Designing a minibinder against a DUF5615 domain-containing protein

How does a small protein grip a surface that is part acid and part oil? That was the problem posed by this site on a DUF5615 domain-containing protein from Cytophagales. Its aspartates and glutamates are costly to strip of water, while its phenylalanines and tryptophan favor being covered.

The target sequence was: MKFLVDEQLPKLLAEWISTKGFDAIHVATLGTNSSFSDKDIRGVSMAEKRIVITKDEDFFNSYIFQKEPYKLIFVTTGNCKNKALLDLFRSQFEHLCQLLENHNLVEVNQTSVKIWF

The 71-residue minibinder started as: SIREQIMNVLHKMYVLFDALQKEDAAQEKKRGGGGRRRERKENKSKKARKILKEMYKLIKKLRILLDLEAQ

Modelled complex:
């Protein structure tokens, strides 16, 4: 499994996922000469089969209407500290990976993990 | 029927999606285009935010209807 962590989430999350043996990158490490658009992020996701991790509901909608990105972890924690976010992923990441073997869109927050598609 | 309800929800969702794209495009023109991705996301109009909230409700209803049809 490969991951692409969106800019509203910390680089530390991509780093932590990498320590678990996965290919994870943060959007900030892509494209040194131009800002990335939503379309660019969806394009990288589709081309490299990267599961996008984001708080941005625009990707939730684009999956439903356009079937992009490739797969999505939709994070609905609201504003929280990086430690709380990382603790959530430390506890849920193995479960999220199991779900994403057979599903394309999962939502995670402090209280639940929900399968959309 | 469940299928008719699914079709009605899909119709409403596509109408809202089109309205959202038009509203976001209109806001881009007012800013002169090309703003940072984060600033564009943070500066969504009140109308766009209302459309997004309504769309989320319809997507939840669609998920329920799809589960019922699969039974």
């Amino acid at each position: 499994m490969k991951f692409l962590v969106d800019e509203q989430l910390p680089k530390l999350l991509a780093e932590w996922i990498s320590t678990k043996g996965f290919d994870a990158i943060h959007v900030a490490t892509l494209g040194t000469n131009s800002s990335f658009s939503d379309k660019d992020i969806r394009g990288v996701s589709m081309a490299e089969k990267r599961i996008v991790i984001t708080k941005d509901e625009d990707f939730f909608n684009s999956y439903i209407f356009q079937k992009e990105p490739y797969k999505l972890i939709f994070v609905t924690t609201g504003n929280c500290k990086n430690k709380a976010l990382l603790d959530l992923f430390r506890s849920q990441f193995e479960h999220l990976c199991q779900l994403l073997e057979n599903h394309n869109l999962v939502e995670v927050n402090q209280t639940s993990v929900k399968i959309w598609f | 029927s469940i299928r008719e309800q699914i079709m009605n929800v899909l119709h409403k969702m596509y109408v809202l999606f089109d309205a959202l794209q038009k509203e976001d495009a209109a806001q881009e023109k007012k800013r002169g285009g090309g703003g940072r991705r984060r600033e564009r996301k943070e500066n969504k109009s009140k109308k766009a935010r209302k459309i997004l909230k309504e769309m989320y409700k319809l997507i939840k209803k669609l998920r329920i209807l799809l589960d019922l049809e699969a039974q």

At the start, M13, Y14 and F17 on the binder's first helix gathered around target F65. R37 and K41 on its second helix, with K44 just beyond, paired with target acids. Its third helix lay across target E57, F60 and W116.

Each round mutated the best design so far. Every structure and outcome here came from a computer's prediction of the interface, and none from an experiment.

Round 1. F17T with K60V gave a predicted loss. Binder F17 had rested against target F65, and binder K60 against target W116. Both replacements were shorter and may have lost that reach, but the variant could not be placed on the target reliably.

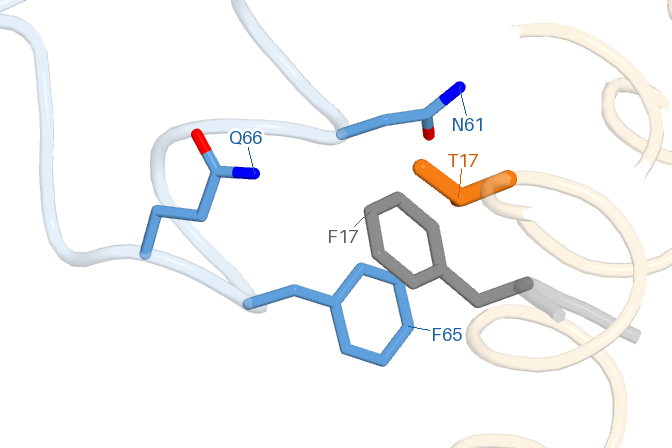
Binder mutation F17T is shown with the old side chain in gray, the new one in orange, and target N61, F65 and Q66 in blue. Each close-up shows one of several predicted models, with close polar atoms joined by dashes; a bond that most other predictions lack is treated as absent in the text.

Round 2. With Q21V and R63L, the design was predicted to bind worse. Binder Q21 had only grazed target Q66, whereas binder R63 had lain on target W116 and hydrogen-bonded to its backbone. A leucine side chain cannot make that bond, a possible cause, though the new arrangement was uncertain.

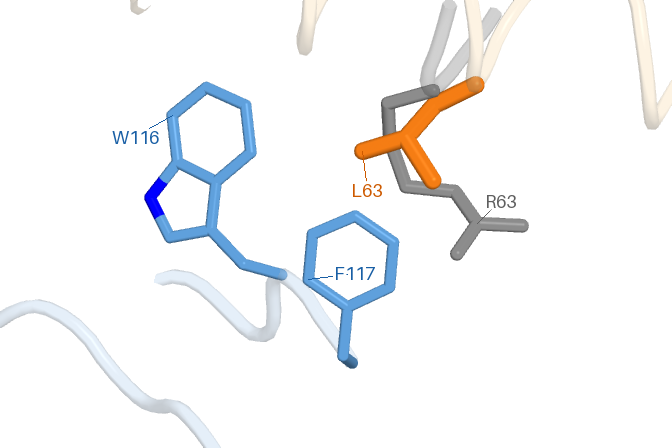
R63L appears beside target W116 and F117, with the variant overlaid on the earlier design's pose.

Round 3. K41R and K60L also brought a predicted loss. Binder K41 had formed salt bridges with target D38, D56 and D58, and binder K60 had touched target W116. Arginine preserved the charge at 41 while leucine removed it at 60, but without a dependable structure the cause stayed open.

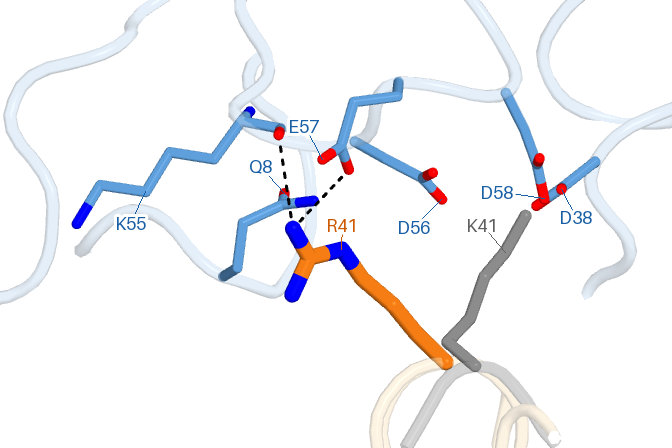
K41R is shown among target Q8, D38, K55, D56, E57 and D58.

Round 4. Y56E with R63Y was predicted to bind worse. Binder Y56 had covered target F60 and W116, and binder R63 had bonded to the tryptophan's backbone. No trustworthy pose emerged, but adding an acid and removing a base plausibly suited this acidic site poorly.

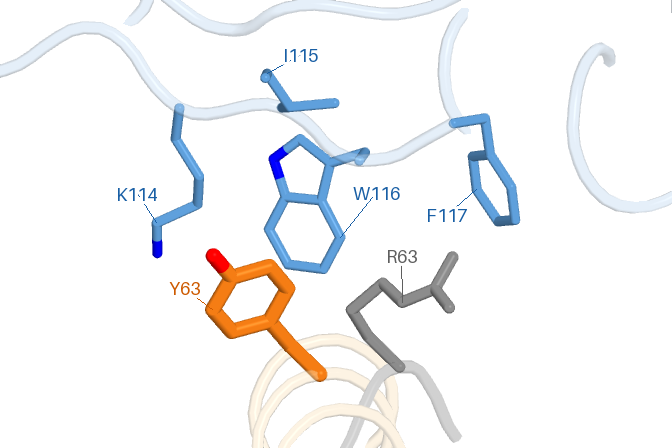
R63Y is shown with target K114, I115, W116 and F117.

Round 5. L66V alone produced a predicted loss. Binder L66, on the third helix, had merely brushed target F117, and the valine variant had no reliable placement. So light a contact did not explain the result.

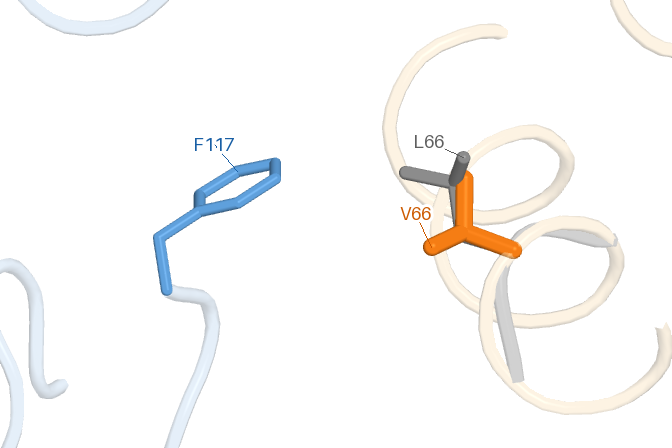
L66V appears near target F117, with the variant superimposed on the earlier design's pose.

Round 6. F17Y gave a large predicted gain and was carried forward. Phenylalanine had packed only against target F65; tyrosine also met target N61, S62 and Q66, hydrogen-bonding to the last. Its hydroxyl apparently suited the polar rim of this oily patch. The binder's third helix traded contacts too: I59 left target I64 and met E57, L62 reached target W116, and R63 bonded to the backbone of target I115.

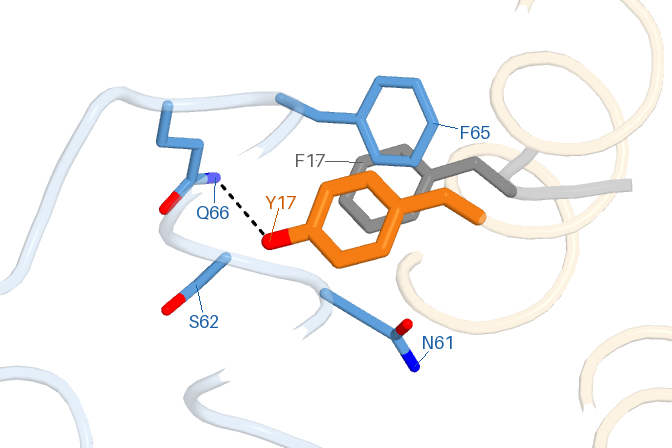
F17Y is shown with target N61, S62, F65 and Q66.

Round 7. R37K with R40E was predicted to bind far worse. Binder R37 had bridged target D6, E7, D38 and D56, while binder R40 had skimmed the target's S34 to S37 loop. Neither replacement held a steady contact. Lysine cannot spread hydrogen bonds as widely as arginine, and glutamate may have been repelled; either could have mattered.

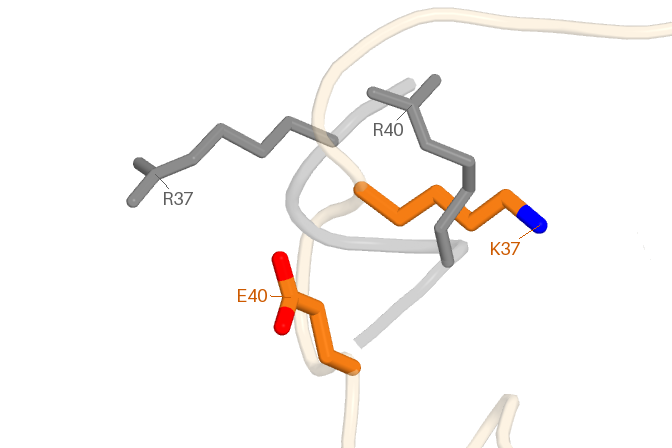
R37K and R40E are shown with the old binder overlaid on the new pose and no target residue close enough to draw.

Round 8. L10V left predicted binding about the same and was not kept. Binder L10 had just grazed target I64 and F65, and valine made no lasting contact. Although neighboring contacts shifted, this first-helix position seemed peripheral.

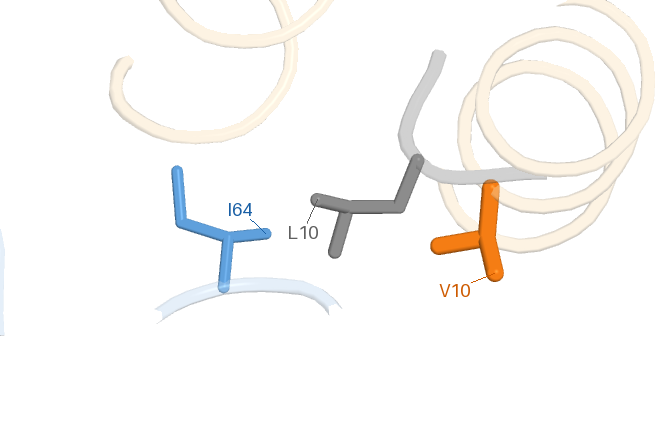
L10V is shown near target I64.

Round 9. A large predicted loss followed Y17F and L62A, with no convincing pose. The first removed the hydroxyl that had bonded to target Q66, and the second trimmed a leucine resting on target W116. Round 6 implicated the hydroxyl, but the alanine's share remained unknown.

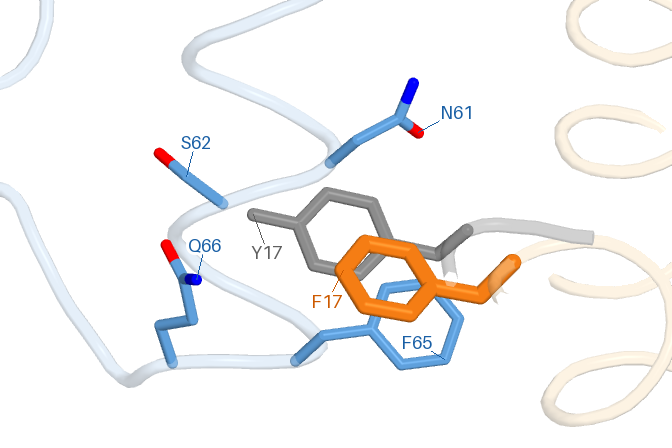
Y17F is shown with target N61, S62, F65 and Q66.

Round 10. G35L was predicted to bind much worse. In this binder loop, glycine and leucine alike only brushed target S34, while binder I59 lost touch with target E57. The local contacts explained little; perhaps the loop needed glycine's flexibility.

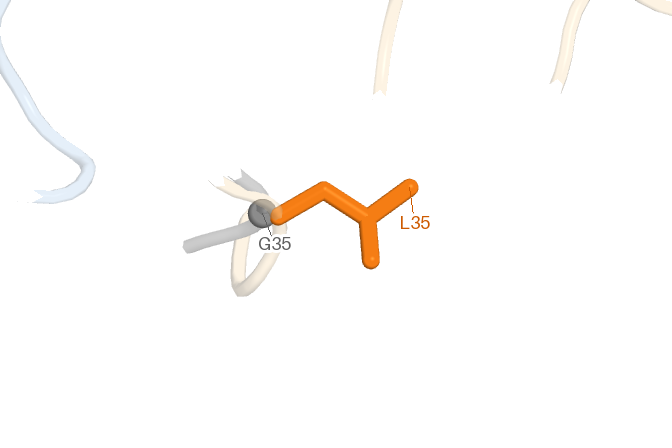
G35L is shown with no target residue near enough to draw.

Round 11. I59L caused a large predicted loss. Isoleucine had touched target E57, F60 and W116, and leucine kept only the aromatic pair. Binder Y17 also lost target S62. Since the two side chains are isomers, shape probably mattered more than oiliness.

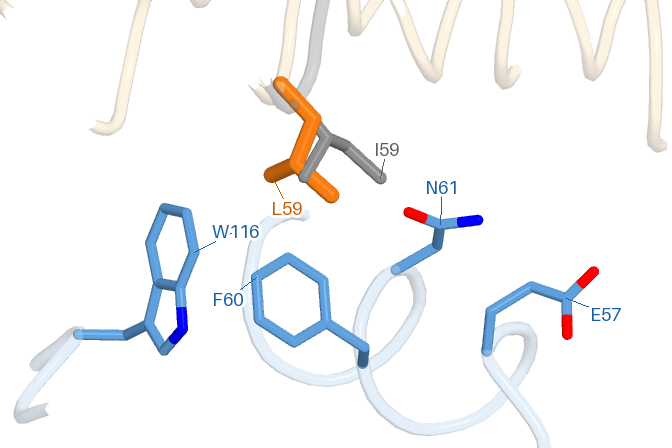
I59L is shown among target E57, F60, N61 and W116.

Round 12. With Y14I, predicted binding was far worse. Tyrosine had packed against target F65, which isoleucine scarcely reached, and binder Y17 lost its packing with target S62 and Q66. The broad ring may have helped seat the whole first helix.

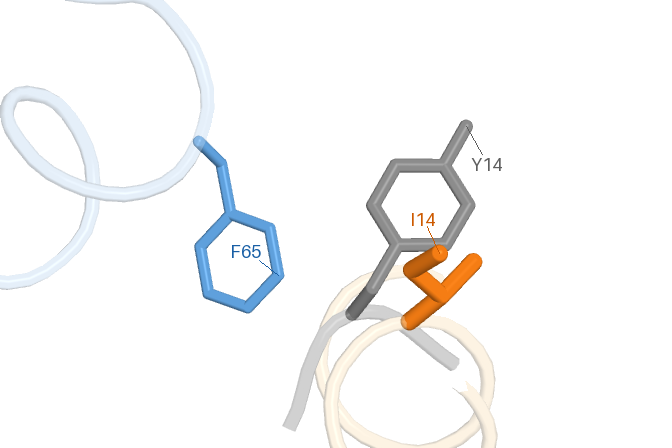
Y14I is shown beside target F65.

Round 13. S1Q with M13V gave a predicted loss. Binder position 1 made no stable contact either way, and valine, like methionine, touched target F65. However, binder Y17 lost some packing and binder D24 came near the like-charged target D58, suggesting that the shorter side chain shifted the helix.

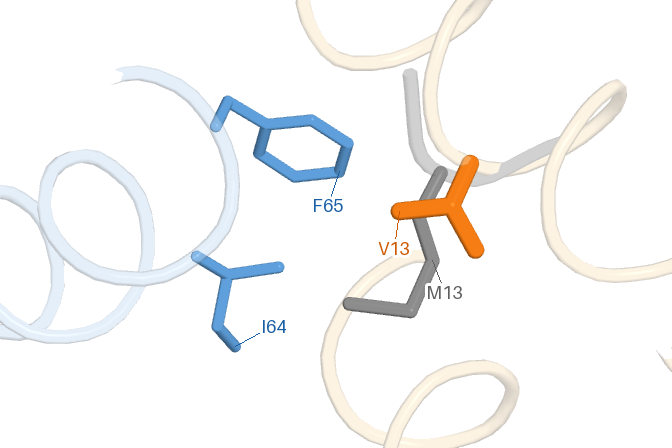
M13V is shown with target I64 and F65.

Round 14. R36T and K44R were predicted to bind far better together, and both joined the best design so far. These binder loop positions had only grazed target S34 and D58, respectively. Now threonine packed against the serine and arginine formed a salt bridge with the aspartate. Arginine's longer reach plausibly helped, but neither mutation was tested alone.

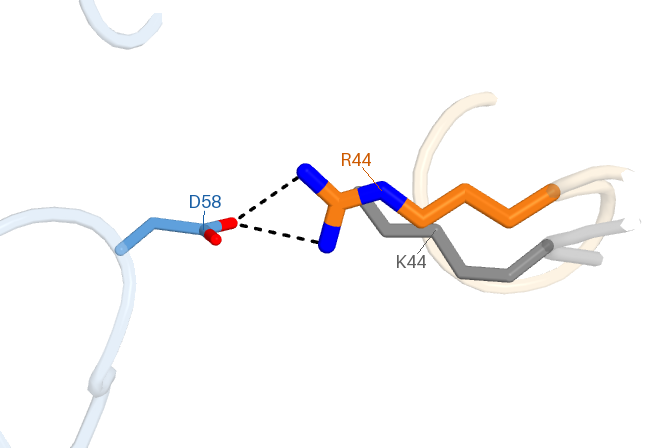
K44R is shown beside target D58.

Round 15. R38K with K41Y brought a large predicted loss. Binder R38 had hardly touched target E7, but binder K41 had bridged target D38, D56 and D58. Neither new residue kept a steady contact, and the missing charge at 41 seemed the likelier cause.

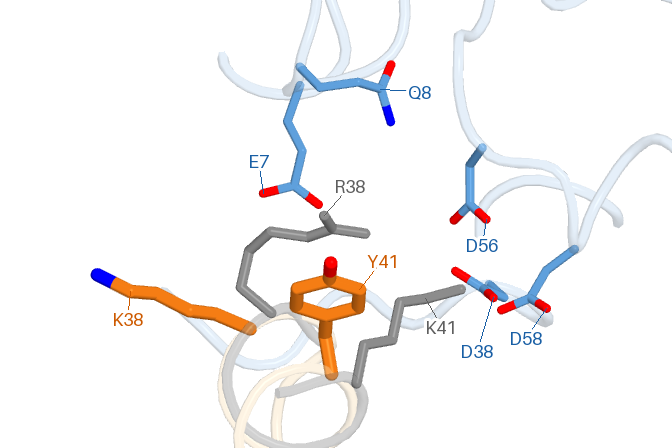
K41Y and R38K are shown with target E7, Q8, D38, D56 and D58.

Round 16. R40P was predicted to bind far worse. Arginine's hydrogen bond to the backbone of target F36 disappeared, and binder R37 lost its bridges to target D6 and E7, though binder R38 picked up D6. Proline probably distorted the second helix and displaced its charges.

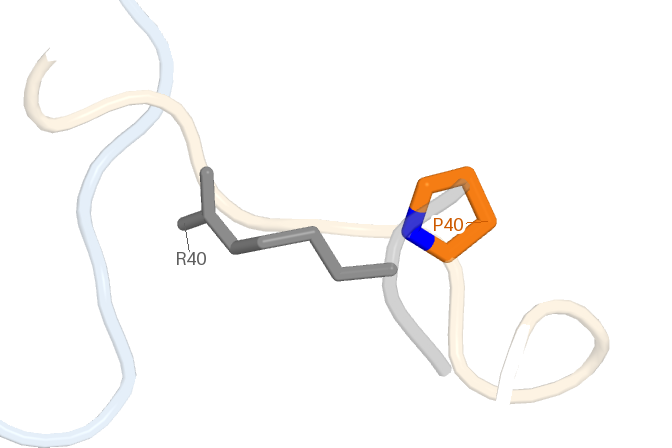
R40P is shown with the old binder superimposed on the new pose and no target residue within drawing range.

Round 17. Y56R with I59R gave a predicted gain, and both were kept. Binder Y56 had only skimmed target E57; now both arginines formed salt bridges with it. Binder R59 also retained isoleucine's contacts with target F60 and W116 and added F74. Arginine can lie along rings while its tip pairs with an acid, which may explain the pair's joint effect.

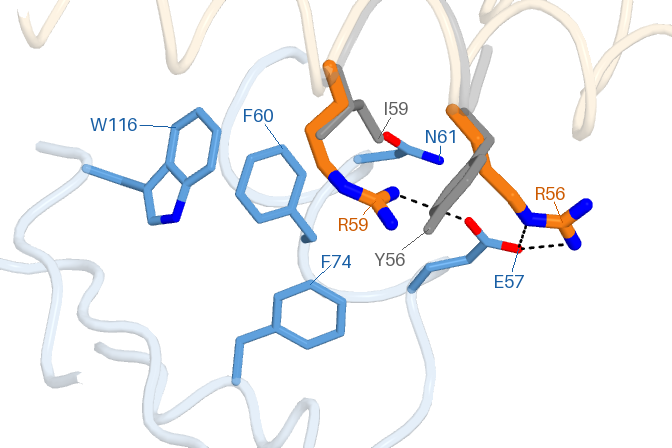
I59R and Y56R are shown with target E57, F60, N61, F74 and W116.

The best design overall carried F17Y, R36T, K44R, Y56R and I59R. It was predicted to bind far better than the start, with a confidently modelled interface.

Its sequence was: SIREQIMNVLHKMYVLYDALQKEDAAQEKKRGGGGTRRERKENRSKKARKILKEMRKLRKKLRILLDLEAQ

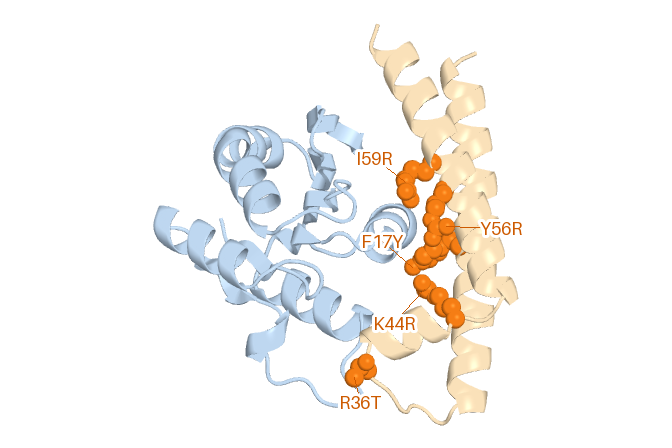
The whole final complex is shown with the target in pale blue, the binder in pale orange, and side chains that differ from the start as orange spheres.

So what did this target want? Around target F65, the predictions favored binder M13, an aromatic Y14 and especially Y17, whose ring covered the oily surface while its hydroxyl reached target Q66.

Facing target D6, E7, D38, D56 and D58, they favored long, positive side chains: binder R37, K41 and R44, the last accompanied by T36 against target S34. Where target E57 bordered the aromatic rings, they favored arginines together at binder 56 and 59, with binder L62, R63 and L66 covering target W116.

The predictions argued against shrinking the binder's side chains at 13, 14 and 17, against leucine at 35 or 59, and against proline in the second helix. Variants that added an acid near the site or removed an interface positive charge also fared worse. The favored answer to acid beside oil was positive charge beside close packing, sometimes from a single side chain.